The target is a DinB-like domain-containing protein from Archaea.

Target sequence: MSAKAKTLKEYAEYHFSSLEEALKGLDEDEANYKPTDESNSIEWIVNHLCRISNTALPRIIKGDPDYKPIGWPDDYKEKHYSLDRYMSDLEAGKKTVLDLMGKLTDAQLEEEISLWGGTKKRKVGLFAYLGELVHHKGQIAYIRGTVKRFKAKDPNFLNTC

Starting minibinder sequence: MIDVEKLVKRYFDFGRLFFDEVDEEFTYFVIQMAVGKFYEKYDDEEKLPDFIKEVKETIEKLK

Predicted starting complex, target first:
């Protein structure tokens, strides 16, 4: 019988891969597109996912609320990075998360940690942020599908030339 | 078209491997993941409230 921690790692690995597939072939024009003025762009979503994979998830797995990668900017949320930077950061965060999850035990899933100004079991925090991968992958696919359909009606949509 | 009962059961059963109680946090996790699938498959956000209602009703049936 496989450990519950191992099953949760496989879940995370599958959904990181699914997210990467949804991001394949993305360019800067598409990444910055907003379906409405009040919608999040794919760029915003990827910034958020980079923060989840490089800080929020490792903090929960380690039980270290102050953890960040060496050189991680304190103002990452407020910045607008290139797609190359985002893809690099997402890959690094994915590798960190999966390596750390590979060291978790089932007992550690039940362990209480400081989280969200209170105390939660580690598994609660893990489910919350791994669920973000599934949720935001759906949003990315939705935006890309919208762009694709608009381009089918107008080949010059998002084409500046 | 999303088969809501099949989708919700998949996420519900996965969550039940880790959680003994179906409380508000568990329900939120299932809804969050189901809404991701809604966005992947639909392009009409006006249907989202009815979809969420169906997800919640399915969770209640599975409890």
């Amino acid at each position: 019988m496989s450990a519950k921690a191992k099953t949760l790692k496989e879940y995370a690995e599958y959904h990181f891969s699914s997210l990467e597939e949804a991001l394949k072939g993305l360019d800067e024009d598409e990444a910055n597109y907003k379906p409405t003025d009040e919608s999040n762009s794919i760029e915003w979503i990827v910034n958020h996912l980079c923060r989840i994979s490089n800080t929020a998830l490792p903090r929960i797995i380690k039980g270290d609320p102050d953890y960040k990668p060496i050189g991680w900017p304190d103002d990452y949320k407020e910045k607008h990075y290139s797609l190359d930077r985002y893809m690099s950061d997402l890959e690094a965060g994915k590798k960190t998360v999966l390596d750390l999850m590979g060291k978790l035990t089932d007992a550690q899933l039940e362990e209480e940690i400081s989280l969200w100004g209170g105390t939660k079991k580690r598994k609660v925090g893990l489910f919350a942020y791994l669920g973000e991968l599934v949720h935001h992958k759906g949003q990315i696919a939705y935006i890309r599908g919208t762009v694709k359909r608009f381009k089918a009606k107008d080949p010059n949509f998002l084409n500046t030339c | 078209m999303i088969d809501v009962e099949k989708l919700v059961k998949r996420y519900f059963d996965f969550g039940r491997l880790f959680f003994d109680e179906v409380d508000e946090e568990f329900t939120y996790f299932v809804i969050q993941m189901a809404v991701g699938k809604f966005y992947e498959k639909y392009d009409d956000e006006e249907k989202l409230p009815d979809f969420i209602k169906e997800v919640k009703e399915t969770i209640e049936k599975l409890k």

All structures and binding outcomes described here are computed predictions, not measurements.

## Round 1: F18L+E40K

F18L+E40K in the binder is expected to lower affinity sharply. Phe18 lies against target Lys4, Thr7, Leu8, Leu109 and Phe127, while Glu40 forms a salt bridge with target Lys137. The variant cannot be placed reliably on the target. Shrinking the ring and reversing the charge are both plausible causes.

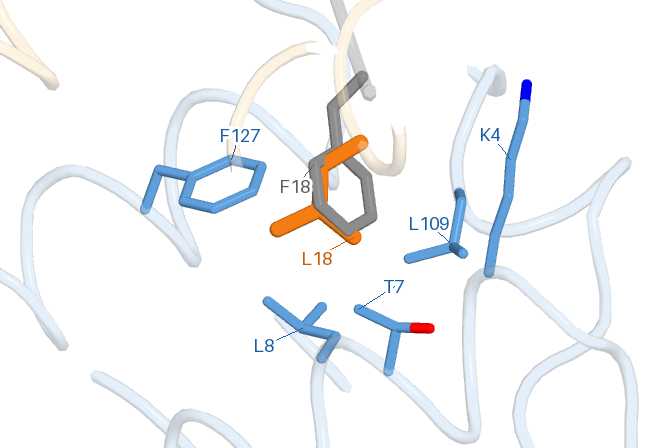
F18L among target Lys4, Thr7, Leu8, Leu109 and Phe127, with the old side chain gray, the new one orange and target residues blue. These views use one predicted model apiece and draw its polar contacts as dashes; the text goes by what most predictions agree on, which may be fewer bonds.

## Round 2: E25W+G36R+D44R

The binder is changed by E25W+G36R+D44R, and predicted binding is severely impaired, with no dependable pose. Trp25 cannot keep the glutamate's salt bridge to target Lys120. Arg36 puts a long side chain where glycine sat near target Val134, His135 and Gly138, and Arg44 reverses a charge beside target Tyr142. Their effects cannot be separated.

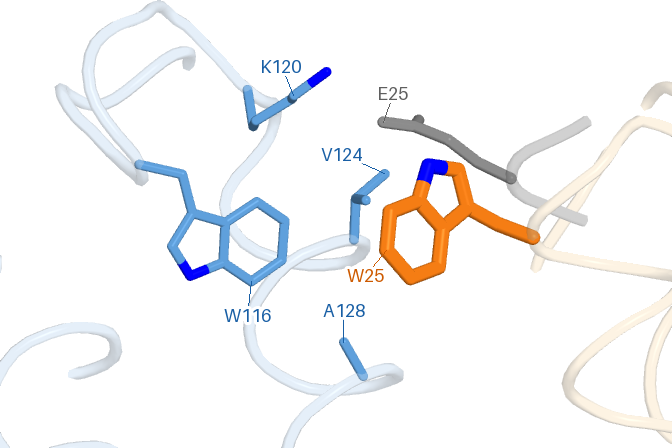
E25W with target Trp116, Lys120, Val124 and Ala128.

## Round 3: V35T

For V35T, the call is that predicted binding is far down. Val35, in the second helix, rests against target His135, and threonine hydrogen-bonds to it instead. Elsewhere, binder Gln32 gains a hydrogen bond to target Glu132, and binder Leu17 loses its backbone bond to target Lys4. These exchanges hardly explain so large a drop.

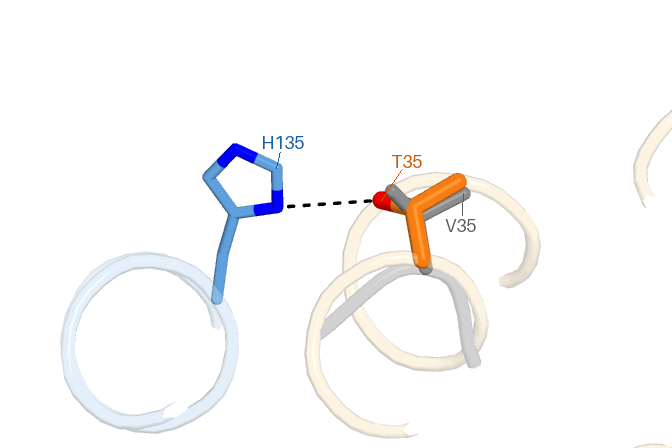
V35T beside target His135.

## Round 4: V35T+D43E

V35T+D43E is expected to raise affinity over the starting design. Thr35 again bonds to target His135, while loop residue 43 gives up its salt bridge to target Arg149 and only grazes target Tyr142. Binder Tyr42 now meets target Tyr142 and hydrogen-bonds to Thr146, and binder Tyr39 reaches target His135.

Since V35T alone fared badly, D43E makes the difference in this background, perhaps by letting the loop settle differently. This pair becomes the baseline.

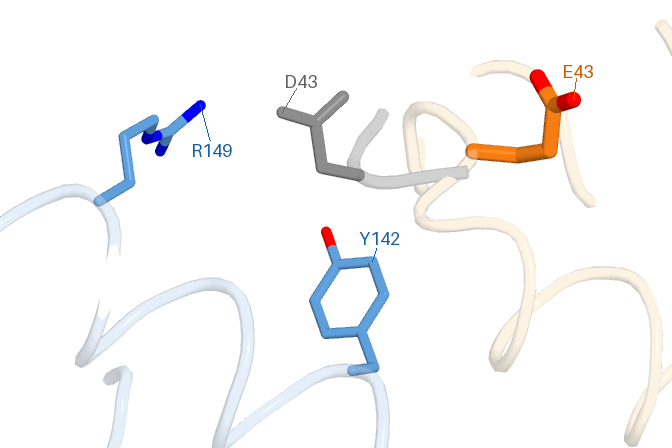
D43E with target Tyr142 and Arg149.

## Round 5: Y11L+M33L+T35V

With Y11L+M33L+T35V, what follows in the prediction is a large loss of binding. Binder position 11 loses its faint contact with target Tyr11. Leu33 also leaves that ring, which methionine touched, and lies against target Phe127, Gly131 and Val134. Val35 cannot hydrogen-bond to target His135. Binder Phe14 and Phe18 lose target Leu8 and Leu109 respectively, suggesting a shifted first helix.

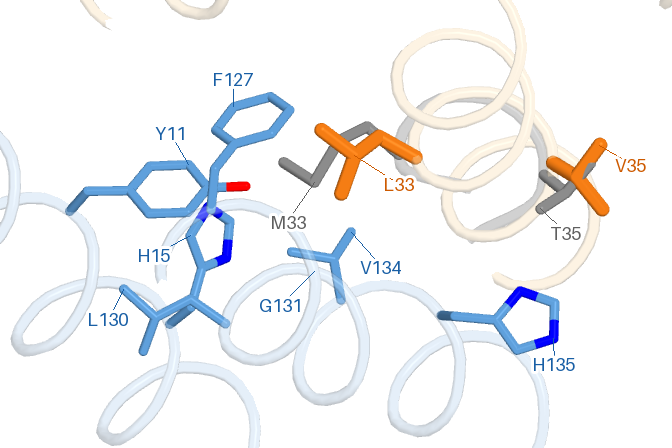
M33L+T35V with target Tyr11, His15, Phe127, Gly131, Val134 and His135.

## Round 6: Y11F+F29I+T35S

The call for Y11F+F29I+T35S is that computed binding is steeply down. Phe11 reaches target Val134, and Ser35 keeps the bond to target His135. Ile29 retains target Phe127 but trades target Tyr11 for Ala128. Binder Phe14 and Phe18 lose the same leucine contacts as in round 5, so the new contacts may come at the cost of the wider hydrophobic fit.

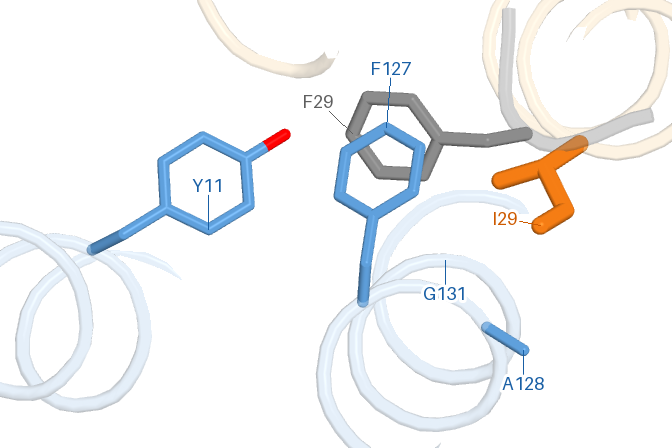
F29I with target Tyr11, Phe127, Ala128 and Gly131.

## Round 7: L17V+Y39W

L17V+Y39W is expected to weaken affinity greatly. Val17 loses the backbone hydrogen bond that leucine made to target Lys4. Trp39 still covers target Gly138, Gln139 and Tyr142, but misses His135. Either the larger ring or the β-branched valine, less suited to a helix, could be responsible.

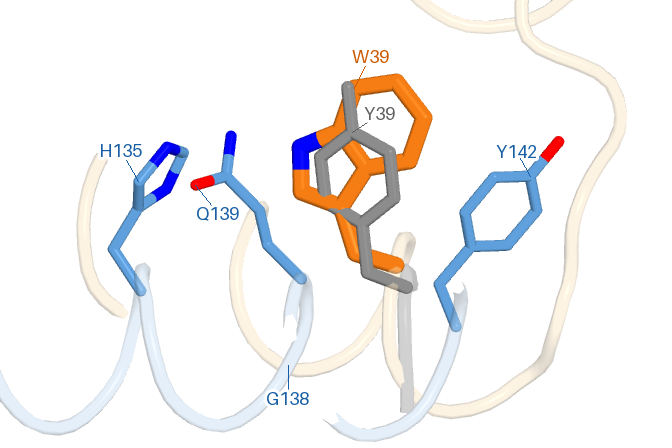
Y39W with target His135, Gly138, Gln139 and Tyr142.

## Round 8: E25M

The binder receives E25M, and modelled binding is badly impaired. Glu25 lies along target Lys120 and Val124 and pairs with the lysine's charge. Methionine offers length without charge, and no convincing complex emerges. This single replacement suggests that the salt bridge helps position the second helix.

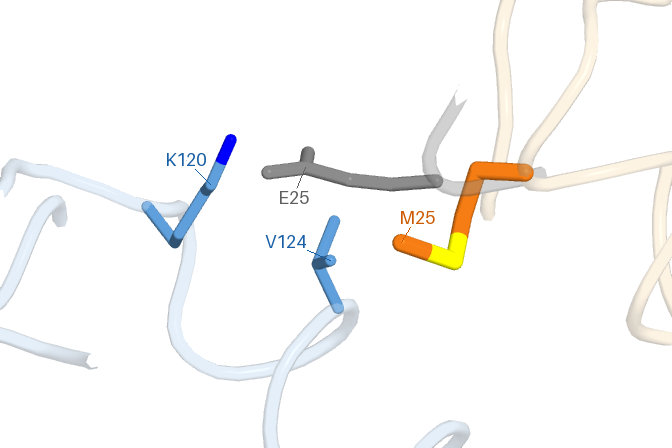
E25M with target Lys120 and Val124.

## Round 9: G15I

For G15I, predicted binding is up. Gly15, in the first helix, hardly reaches target Phe127, whereas isoleucine sits against the ring. Binder Phe29 adds contacts with target Val124 and Ala128, and binder Gln32 bonds to the Ala128 backbone. Filling a hydrophobic gap probably outweighs the lost contact between binder Phe14 and target Leu8. G15I joins the baseline.

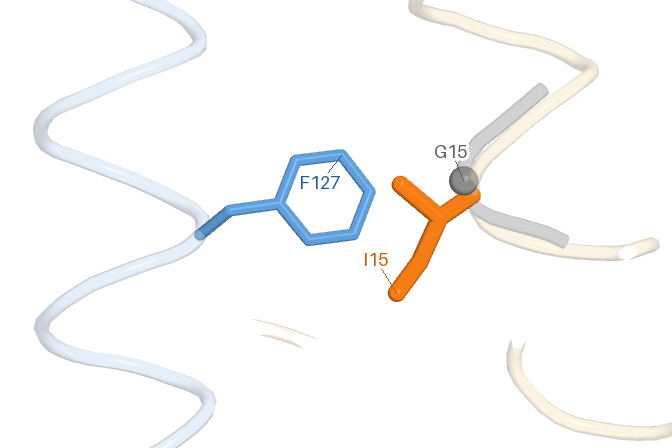
G15I beside target Phe127.

## Round 10: F29Y

F29Y is expected to lower affinity. Phe29 lies against target Val124, Phe127 and Ala128. Tyrosine keeps the latter two and hydrogen-bonds to the Val124 backbone, but both it and binder Glu25 lose their packing against that valine. The new bond probably does not repay burying a hydroxyl in this nonpolar patch.

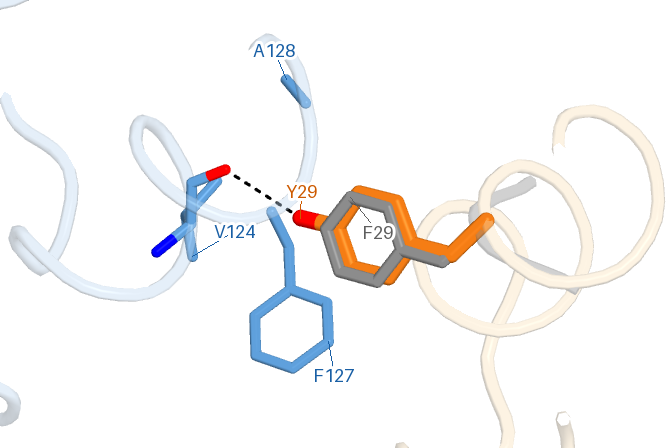
F29Y with target Val124, Phe127 and Ala128.

## Round 11: F14L+G36N

After F14L+G36N, the predicted result is impaired binding. Phe14 spans target Thr7, Tyr11 and Phe127, but leucine reaches only Tyr11. Asn36 adds contact with target Val134 and a hydrogen bond to Lys137. Backbone bonds from binder Leu17 to target Lys4 and binder Gln32 to target His135 disappear. Lost aromatic coverage or crowding at position 36 could explain the decline.

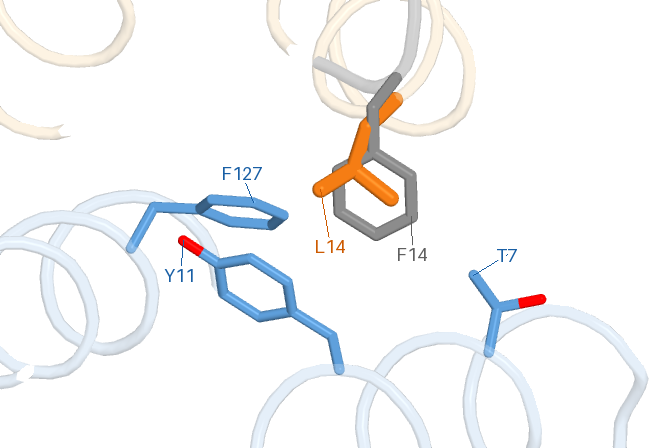
F14L with target Thr7, Tyr11 and Phe127.

## Round 12: R16K+G36E

The call on R16K+G36E is that predicted binding is down. Neither residue at position 16 holds a lasting target contact. Glu36 meets target Val134 and forms a salt bridge with Lys137, yet the same two backbone bonds vanish as in round 11. A side chain here may prevent the close approach glycine allows, although R16K could contribute.

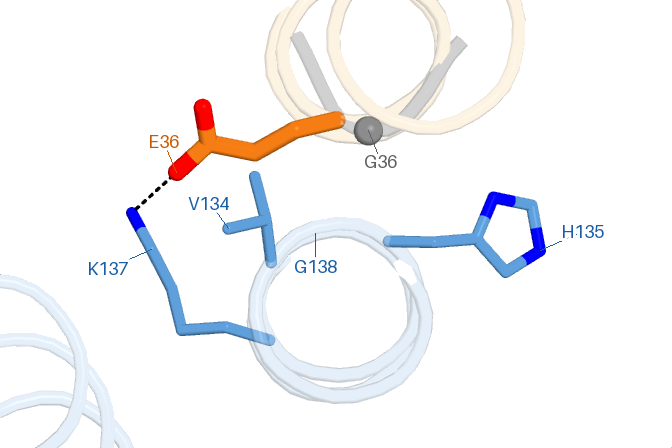
G36E with target Val134, His135, Lys137 and Gly138.

## Round 13: Y11R

Y11R is expected to leave affinity essentially intact. Binder Tyr11 only brushes target Val134, and arginine finds no regular partner. Binder Gln32 swaps target His135 for Glu132 at no evident cost. Position 11 appears peripheral, and the baseline keeps tyrosine.

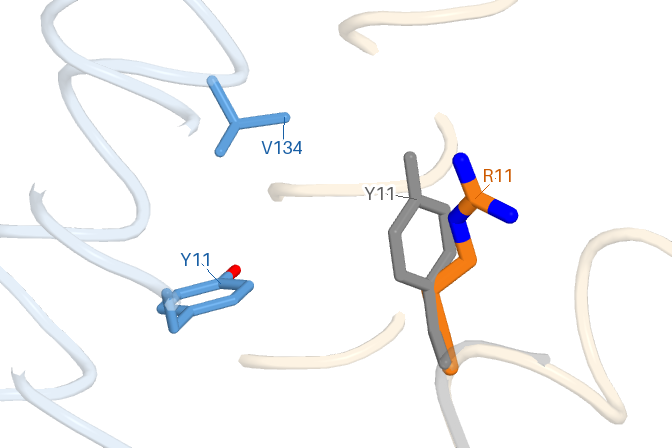
Binder Y11R with target Tyr11 and Val134.

## Round 14: Y42M

The binder is changed by Y42M, with no net effect on predicted binding. Methionine covers target Tyr142, Gly145 and Thr146 as tyrosine does, but loses the Arg149 contact and the hydrogen bond to Thr146. Covering this surface may matter more than that bond, though a new bond from binder Gln32 to target Glu132 might compensate. Tyr42 stays.

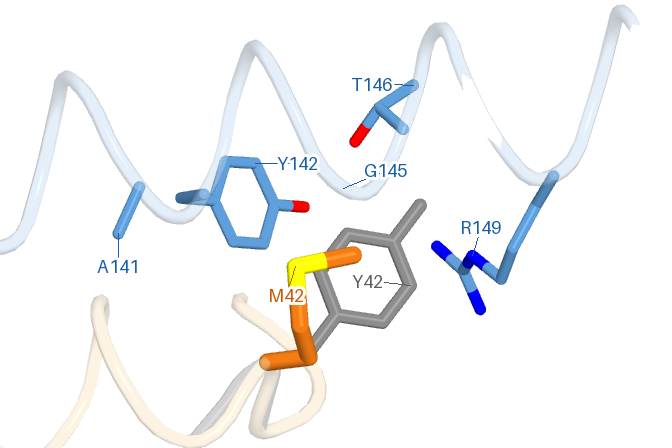
Y42M with target Ala141, Tyr142, Gly145, Thr146 and Arg149.

## Round 15: T35V+G36E

For T35V+G36E, computed binding is far down. Glu36 again pairs with target Lys137, while Val35 loses the hydrogen bond to target His135 and scarcely contacts it. Binder Gln32 loses its bonds to target Ala128 and His135. The drop exceeds that in round 12, which also carried G36E, hinting that the Thr35 hydroxyl matters in this baseline.

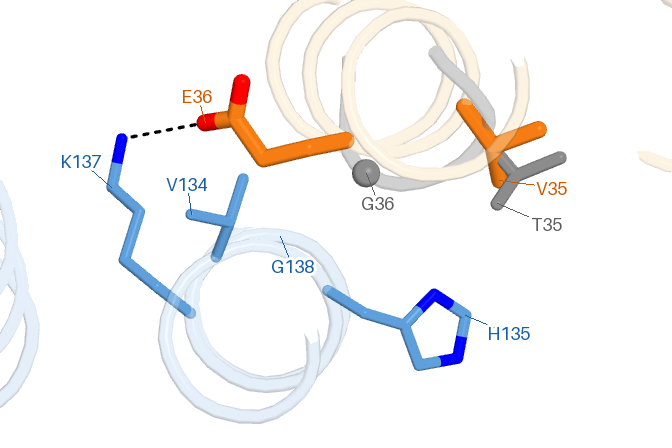
T35V+G36E with target Val134, His135, Lys137 and Gly138.

## Round 16: F12Y+M33Q+K41E

F12Y+M33Q+K41E is expected to raise affinity. Met33 touches target Tyr11, Phe127 and Val134. Glutamine keeps Val134, gives up Phe127 and hydrogen-bonds to Tyr11, whose ring carries a polar hydroxyl. Binder Gln32 trades target His135 for Glu132. Positions 12 and 41 have no persistent target contacts before or after, so Gln33 is the likeliest contributor, though it is not tested alone. All three enter the baseline.

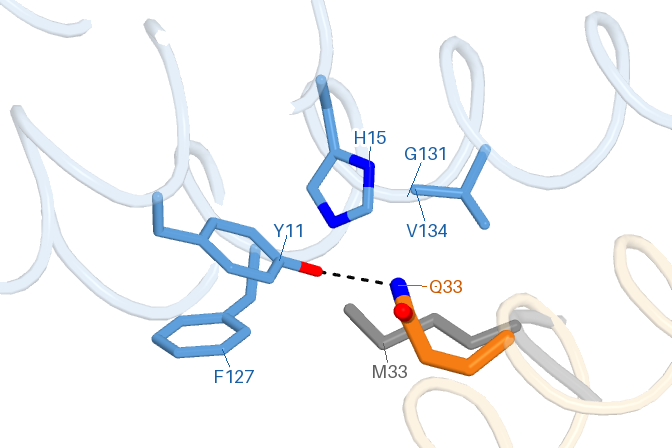
M33Q with target Tyr11, His15, Phe127, Gly131 and Val134.

## Round 17: E40T

With E40T, what follows for modelled binding is no appreciable change. The salt bridge from Glu40 to target Lys137 becomes a hydrogen bond from threonine. A neutral polar partner apparently suffices for this lysine, and the baseline retains Glu40.

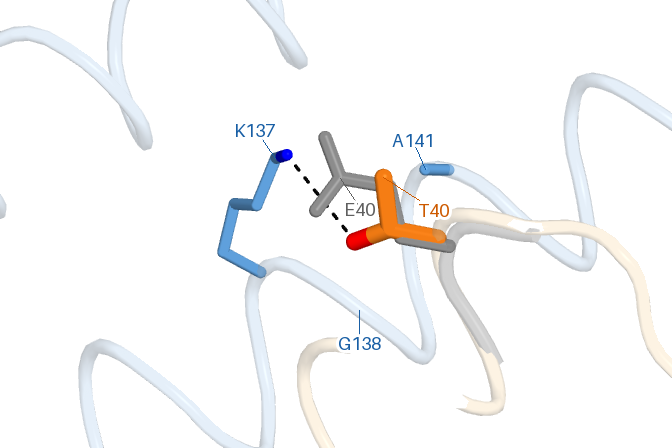
E40T with target Lys137, Gly138 and Ala141.

## Round 18: E25K+Y42F+E43P

The call for E25K+Y42F+E43P is that predicted binding is down. Lys25 touches target Val124 but forfeits the salt bridge to Lys120. Phe42 keeps target Tyr142 and Gly145 while losing Thr146 and Arg149, and Pro43 settles against Tyr142. Given rounds 8 and 14, the lost acid is the main suspect, though the loop replacements may also contribute.

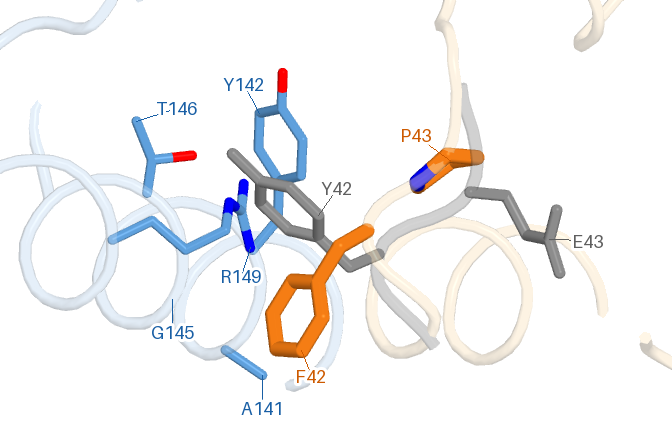
Y42F+E43P with target Ala141, Tyr142, Gly145, Thr146 and Arg149.

## The resulting design

The best design is the round 16 baseline, carrying F12Y+G15I+M33Q+V35T+K41E+D43E. It has a confidently modelled interface and is predicted to bind far better than the start.

Final sequence: MIDVEKLVKRYYDFIRLFFDEVDEEFTYFVIQQATGKFYEEYEDEEKLPDFIKEVKETIEKLK

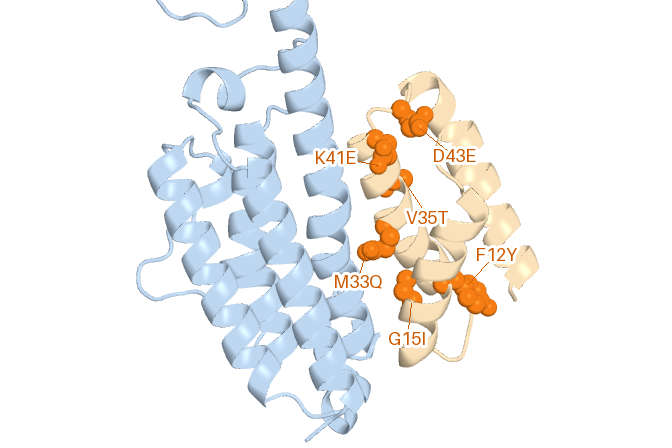
The final complex, with the target pale blue, the binder pale orange and side chains that differ from the start as orange spheres.

## What the target wants

The predictions favor a hydrophobic cluster around target Phe127, supplied by binder Phe14, Ile15, Phe18, Phe19 and Phe29. Isoleucine improves on glycine at position 15, and position 29 does better without a hydroxyl. Variants that shrink Phe14, Phe18 or Phe29 all fare worse, though each carries other replacements.

Along the second helix, the predictions favor an acid at position 25 for target Lys120, Gln33 for target Tyr11, and Tyr39 over target His135, Gly138, Gln139 and Tyr142. Thr35 suits target His135, but its favorable showing depends on Glu43. Position 40 accepts glutamate or threonine opposite target Lys137, and position 42 accepts tyrosine or methionine against target Tyr142.

The models argue against removing the charge at position 25 and, less directly, against replacing Gly36, since every variant that does so loses ground. A new hydrogen bond or salt bridge is not enough in itself, and is worth seeking only where the surrounding fit survives.